The binder covered a surface of a DUF4166 domain-containing protein from Streptomycetaceae made up of strands, their flanking loops and the edges of helices, where acidic side chains lay among aromatic and aliphatic ones. All structures and changes in binding described here came from computation, not experiment.

The target sequence: MRNKDIEDSKVVGRLAEALSSGALVRVHRSAIPGADRLDGFVVGTSAAWTLIALCSDVQLDGWAAVRTADVTKVGWRGGTDCLTVRALRRRGRWPARAPEPGLVLDGLADLAEGASRAFGLVSLHVERDAPDACWIGEVAAVRPKSLRLREVDTEARWYPQLSKFPFEDVTRVGFGGRYERTLLEFAGPYR

The starting binder, a nanobody numbered sequentially along its chain: QVQLQQSGGGLVQAGGSLRLSCAASGRTYGTPDMGWFRQAPGKEREFVGGINGADGSTTYADSVRGRFTISRDDAKATVYLQMNSLKPEDTAVYYCATRLGTYSKKTGTGAYIWGQGTQVTVSS

Computed backbone of the complex, before any changes:
């Protein structure tokens, strides 16, 4: 068994442990230069995609899905008895939950369409090309190998043209957070 | 990865004209806005003009309005800055920039990719 196979097996085991325990973790994707570490709670995982309920400043803030194969380390950030977990528990927000309705995590198309249908706007990241940026919009169409996104800008105005995101380039899908909800509130539905 | 390649520029007498080009290459995502900026020696970089990616509308700084025109060629992924009636105070390094993404964690707004810069010198 190669050393990489052993490390991958440990990461998969840590993701499963994080999912079952509700522990606060930091998810690392260190093979993608400049990609953010993600703090929060693992709330779903498949061979293809892992779903994290994001948490910062002792508050839940939407979800991020990342490719399971890109996860290189799952660090415990206080586990199940840190201040963040105690605060969320007192508020009735722990364990963190997957979104309702549940998302299919087997492939990007179903994940992104489902998230857009449930939350309106998704944030698409192509972190190997642009680790510091994302594109936010509604999933307007799915093609055999790409998503079509109708973007909003930072002033909550819709772009009428659709943008193309090849599946293989997308490394992270965000949704349901405060920023996405604010953009949708002010943009309204596309007409 | 998106890269911007600038061309054009050079030395011209006051009253003359130049056209700068900014060609985008590499993988592109979204519908980019494009902007032109300039920086004179000892001064802060300033906005010159921009073109909205969605509707093609243009805006210009007051100092260049009526003299500079931005246009684009979508087939070539290229934006142009036509500079007419040039004055010595237009002497600067000119940069093009494109918005990369809706949101950047570094800026809290759209991330920008910058071209390498092109010297424009206007002699009196």
């Amino acid at each position: 068994m190669r050393n990489k196979d052993i490390e991958d097996s440990k990461v998969v085991g840590r993701l499963a442990e994080a999912l079952s325990s509700g522990a606060l973790v930091r998810v690392h994707r260190s093979a993608i230069p400049g990609a953010d570490r993600l703090d929060g709670f693992v709330v779903g995982t498949s061979a293809a995609w892992t779903l994290i309920a994001l948490c910062s400043d002792v508050q839940l803030d939407g979800w991020a899905a990342v490719r399971t194969a890109d996860v290189t380390k799952v660090g415990w950030r206080g586990g199940t008895d840190c201040l963040t977990v105690r605060a969320l528990r007192r508020r009735g927000r722990w364990p963190a939950r997957a979104p309702e309705p549940g998302l299919v995590l087997d492939g990007l198309a179903d994940l992104a369409e489902g998230a857009s249908r449930a939350f309106g706007l998704v944030s698409l990241h192509v972190e190997r090309d642009a680790p510091d940026a994302c594109w936010i919009g509604e999933v307007a169409a799915v093609r055999p190998k790409s998503l079509r996104l109708r973007e909003v800008d930072t002033e909550a105005r819709w772009y009428p043209q659709l943008s193309k995101f090849p599946f293989e380039d997308v490394t992270r899908v965000g949704f349901g957070g405060r920023y996405e909800r604010t953009l949708l509130e002010f943009a309204g539905p596309y007409r | 990865q998106v890269q911007l390649q600038q061309s054009g520029g050079g030395l011209v007498q006051a009253g003359g004209s130049l056209r700068l080009s900014c060609a985008a290459s590499g993988r592109t995502y979204g519908t980019p806005d494009m902007g032109w900026f300039r920086q004179a020696p000892g001064k802060e970089r300033e906005f010159v003009g921009g073109i909205n990616g969605a509707d093609g509308s243009t805006t210009y700084a007051d100092s260049v309005r009526g003299r500079f025109t931005i246009s684009r060629d979508d087939a070539k992924a290229t934006v142009y800055l036509q500079m007419n009636s040039l004055k010595p105070e237009d002497t600067a390094v000119y940069y093009c920039a494109t918005r990369l993404g809706t949101y950047s964690k570094k800026t809290g707004t759209g991330a920008y990719i910058w071209g390498q810069g092109t010297q424009v010198t206007v002699s009196s």

The first mutant combined T31->I in CDR1 with G110->T in CDR3 and was predicted to be a far stronger binder than the start, which could not be placed reliably on the target. I31 lay against target Y159, Q161 and S163, its backbone hydrogen-bonded to E151, while T110 only grazed target T154. The isoleucine looked the likelier contributor, but neither replacement was tested alone. This became the running best.

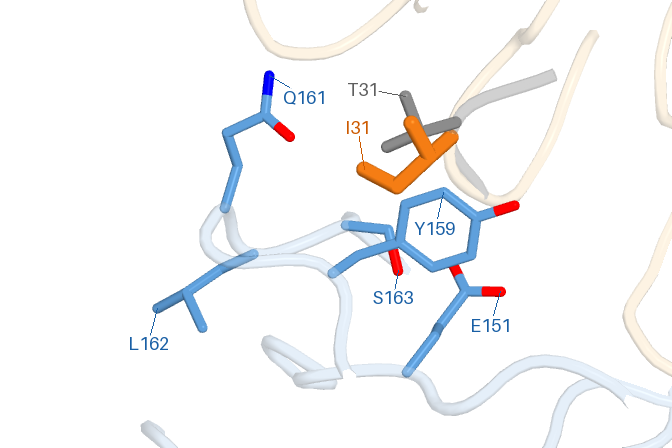
T31->I beside target E151, Y159, Q161 and S163, with the old side chain gray, the new one orange and target residues blue. These views use one predicted model apiece and draw its polar contacts as dashes; the text follows the consensus of the predictions, so the two can differ.

Our calculations indicated that Y29->L in CDR1 with K106->G in CDR3 disfavored complex formation. Y29 had rested on target V126, W135 and F165 while hydrogen-bonding to D129 and D169. Leucine kept the hydrophobic contacts but had no hydroxyl for the acids, and glycine gave up the salt bridge to target D132. Either loss could have mattered.

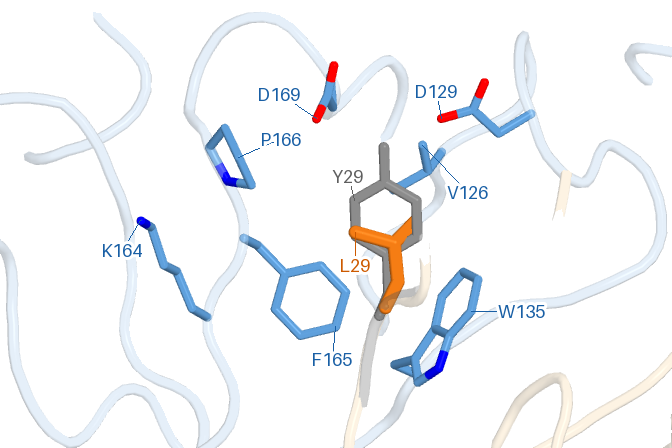
Y29->L among target V126, D129, W135, F165 and D169.

With G101->V and T102->S in CDR3, modelled binding trailed far behind the running best. Valine added contacts with target W135, D153 and Y159. However, T102 had paired backbone to backbone with target C134 and nestled against W135, I136 and D153, whereas serine only brushed that strand. Binder R99 also lost its salt bridge to target E151, suggesting that the loop had shifted.

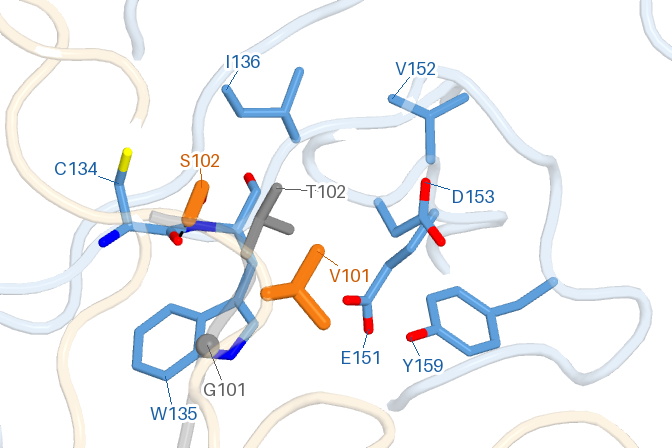
G101->V and T102->S near target C134, W135, I136 and D153.

According to the structural model, L100->W in CDR3 greatly increased binding. Leucine had touched target A130, A133 and W135; tryptophan lay against D129, A130 and W135, and binder R27 gained a salt bridge to target D129. The broad indole probably covered this patch better, outweighing a lost backbone hydrogen bond to W135. This mutant became the running best.

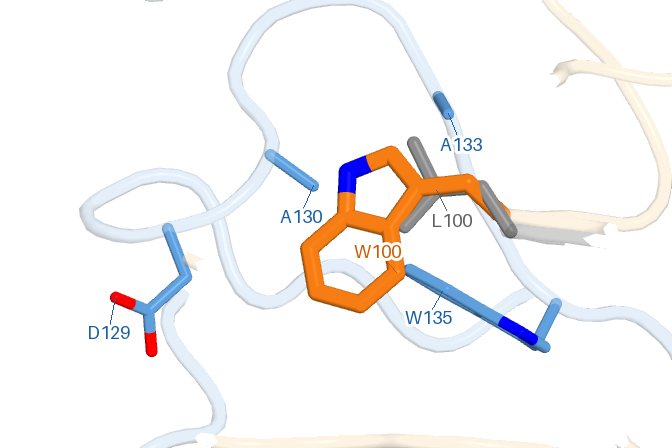
L100->W with target D129, A130, A133 and W135.

Y103->W in CDR3 left the binder about as sticky as before in the prediction. Both residues made a backbone hydrogen bond with target C134 and leaned on Y179. Tryptophan added packing against C134, while binder R27 lost its bridge to target D129. The site apparently accepted either ring, and the running best stayed unchanged.

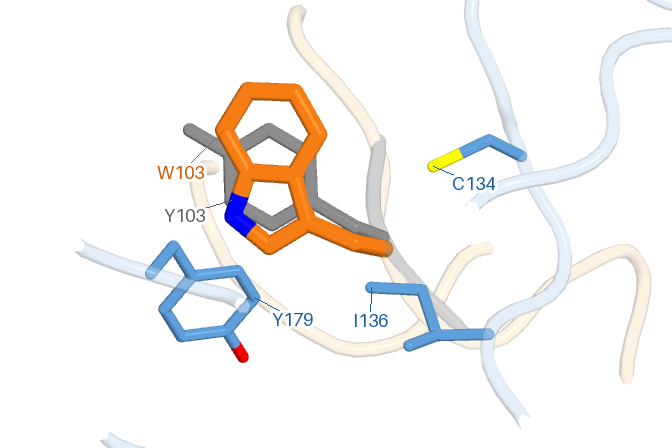
Y103->W beside target C134, I136 and Y179.

The mutant with I31->Y and Y103->L, set against the running best, was a weaker binder in the calculations. Y31 kept the isoleucine's contacts and added a hydrogen bond to the backbone of target Q161. L103 still met target C134 and Y179 and also reached I136. Only the bridge from binder R27 to target D129 disappeared, as it had harmlessly before, so the contacts did not explain the decline.

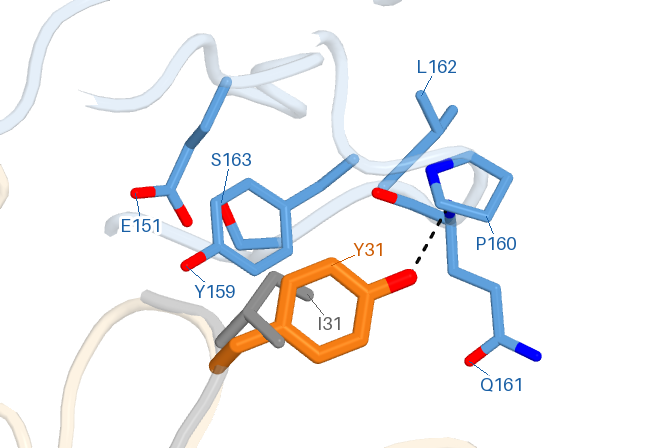
I31->Y near target E151, Y159 and Q161.

Our calculations showed T102->K strongly disfavoring the complex. Lysine kept the backbone pairing with target C134 and found a salt bridge to E151, but abandoned the threonine's packing on W135, I136 and D153 and its hydrogen bond to the I136 backbone. Binder K105 also lost its links to target G34 and D132. The small, branched threonine seemed to seat the loop in a way that a new charge pair could not replace.

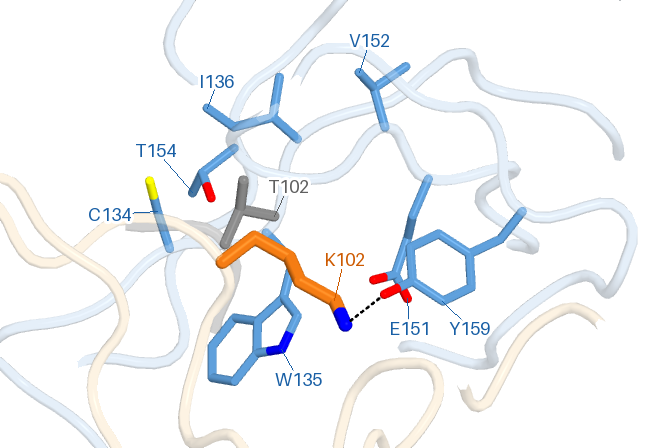
T102->K among target C134, W135, I136, E151 and Y159.

Predicted binding with G30->I in CDR1 and K105->E in CDR3 fell far short of the running best. K105 had formed salt bridges with target D36 and D132; glutamate lost them and put a negative charge near D36. I30 reached target V126 and F165, where glycine had made only glancing contact, but neighboring binder I31 lost its hold on target E151, Y159 and Q161. Both replacements were plausible liabilities.

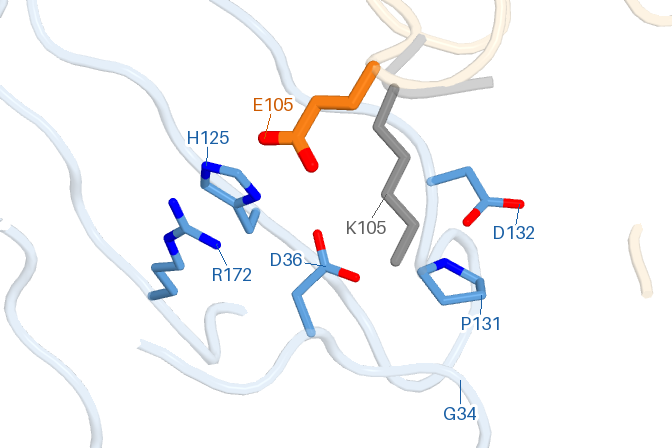
K105->E near target G34, D36 and D132.

In the structural model, Y103->H with T110->V sharply decreased binding. Histidine touched more of the target than tyrosine had and hydrogen-bonded to Y179 and the V152 backbone, while V110 lost the faint contact with target T154. Meanwhile, binder D33 left target Y159 and binder R99 lost its bridge to target E151. The local gains may have come at the cost of the wider fit.

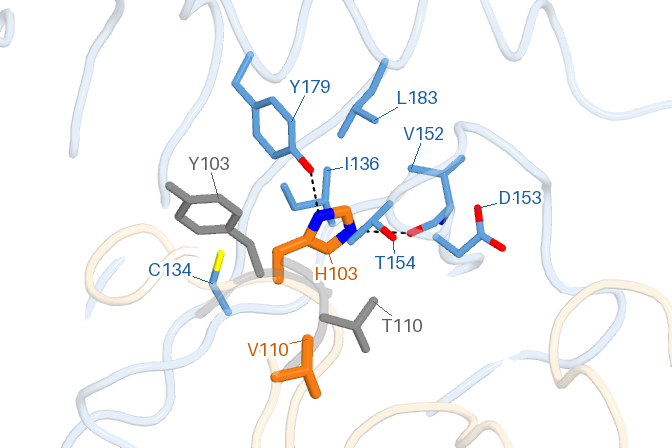
Y103->H and T110->V with target C134, V152, T154 and Y179.

G101->D with T102->S made the binder far less sticky in the prediction. Aspartate pressed against target A133 and W135, bringing a charge to an already acidic surface. Serine kept the pairing with target C134 and hydrogen-bonded to E151, but lost I136 and D153. Binder W100 and K105 also shed contacts, again suggesting a displaced CDR3.

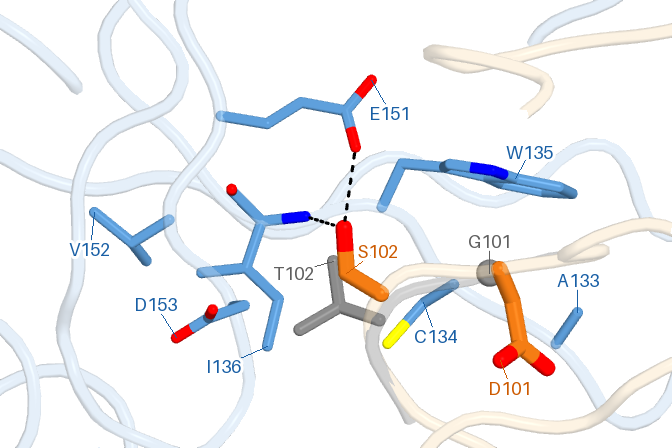
G101->D and T102->S near target A133, W135, I136 and E151.

Carrying A54->S in CDR2 and G101->R, the next mutant was computed to be a far weaker binder and could not be positioned reliably. A54 had made a backbone hydrogen bond to target Q161, which serine could in principle keep. G101 had skimmed target A133, C134 and W135, so crowding by arginine seemed the likelier cause.

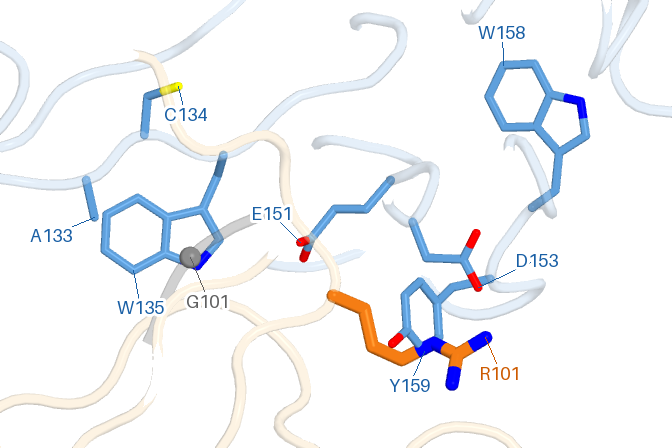
G101->R laid onto the earlier design's pose, near target A133, C134 and W135.

The calculations indicated that D33->I in CDR1 with Y103->W favored complex formation. Isoleucine gave up the aspartate's hydrogen bond to target Y159 but still lay against it, and binder D55 gained a hydrogen bond to target Q161. W103 again met target C134 and Y179. Since Y103->W alone had been neutral, the gain probably depended on I33, which offered the ring a nonpolar partner and removed a negative charge. Both replacements entered the running best.

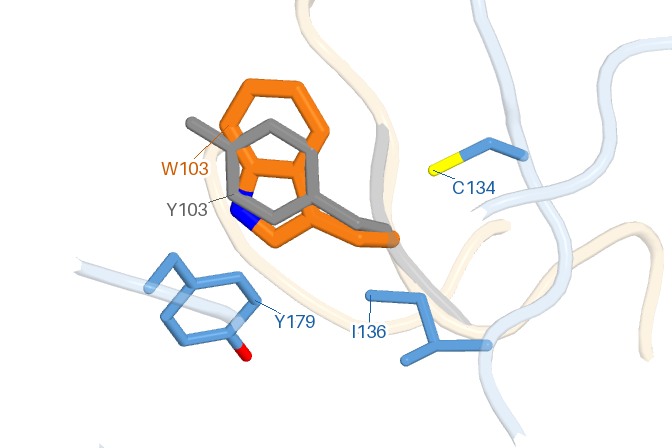
Y103->W next to target C134, I136 and Y179.

Modelled binding with R99->W and T102->K, both in CDR3, lagged far behind the running best, and no dependable binding geometry emerged. R99 had paired with target E151 and rested on Y159, and tryptophan could not supply that charge. T102->K had already been very damaging alone, however, so the cost of W99 remained unclear.

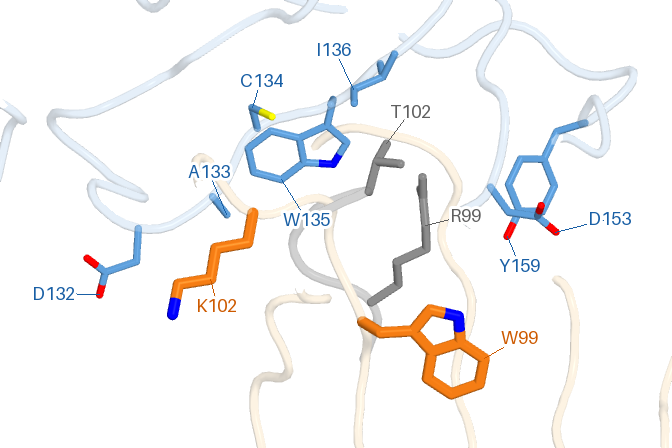
R99->W and T102->K laid onto the earlier design's pose, near target C134, W135, I136 and Y159.

According to the model, Y29->R with R99->M greatly reduced binding, again leaving the placement uncertain. Arginine might have suited target D129 and D169, but was probably a poor substitute for the tyrosine ring against V126, W135 and F165. Methionine could not maintain the salt bridge to target E151. Their separate effects were unresolved.

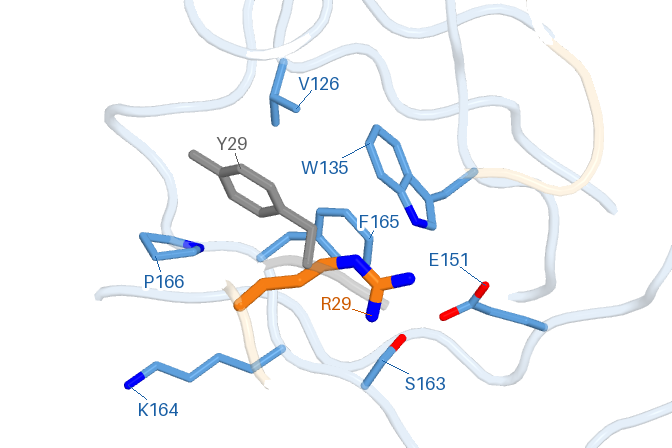
Y29->R laid onto the earlier design's pose, near target V126, W135 and F165.

S104->H with K105->T in CDR3 was predicted to render the binder less sticky. Histidine made fuller contact with target D132 than serine had, and threonine hydrogen-bonded to the D132 backbone and touched A133. But the lysine's salt bridges to target D36 and D132 were gone, along with its hydrogen bond to G34. Neutral contacts apparently could not make up for them.

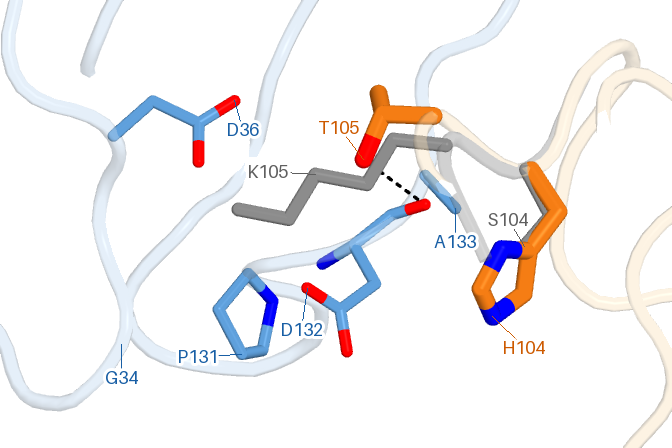
S104->H and K105->T beside target G34, D36, D132 and A133.

The G30->I mutant was predicted to be a far weaker binder than the running best. Glycine had lightly touched target W135, E151, S163 and F165. Isoleucine settled against S163, and binder I31 again lost target E151, Y159 and Q161. A bulky side chain here probably pushed CDR1 out of place, which could also account for much of the earlier decline with K105->E.

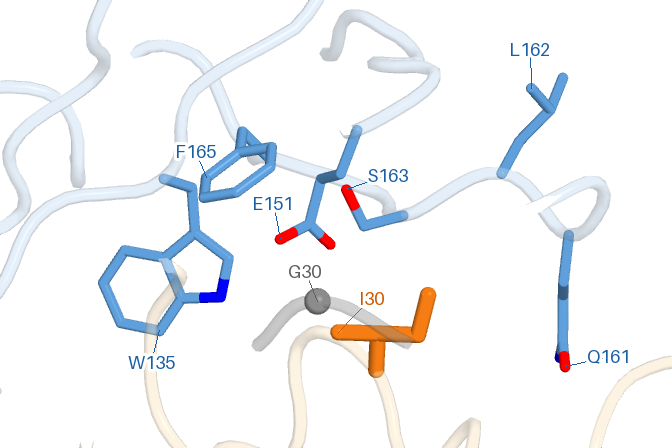
G30->I among target W135, E151, S163 and F165.

The best design overall carried T31->I, D33->I, L100->W, Y103->W and G110->T. It was predicted to bind far better than the start, with a confidently modelled interface.

Its sequence: QVQLQQSGGGLVQAGGSLRLSCAASGRTYGIPIMGWFRQAPGKEREFVGGINGADGSTTYADSVRGRFTISRDDAKATVYLQMNSLKPEDTAVYYCATRWGTWSKKTGTTAYIWGQGTQVTVSS

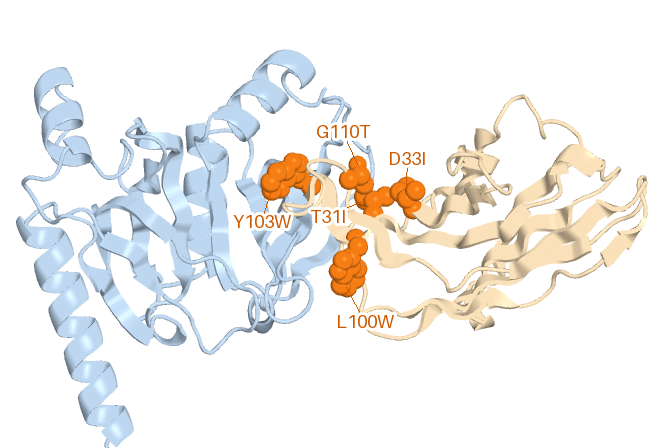
The final complex, with the target pale blue, the binder pale orange and side chains differing from the start as orange spheres.

For this target, the predictions favored a CDR3 paired with the strand at target C134, with binder T102 fitted against W135 and I136, a broad tryptophan at binder position 100, and tyrosine or tryptophan at 103 facing target Y179. In CDR1, they favored isoleucines at 31 and 33 against target Y159, and a tyrosine at 29 serving both the hydrophobic patch and the acids at its rim. Positive charges at binder 99 and 105 complemented target E151 and the D36/D132 pair, though these, like Y29, were only changed alongside other replacements.

The clearest things to avoid were bulk at binder G30 and lysine in place of T102. Every mutant that put a side chain on binder G101, shortened T102 to serine or removed the charge from K105 also fared worse in the predictions. Extra contacts at one position were seldom favorable when neighboring residues lost their seating.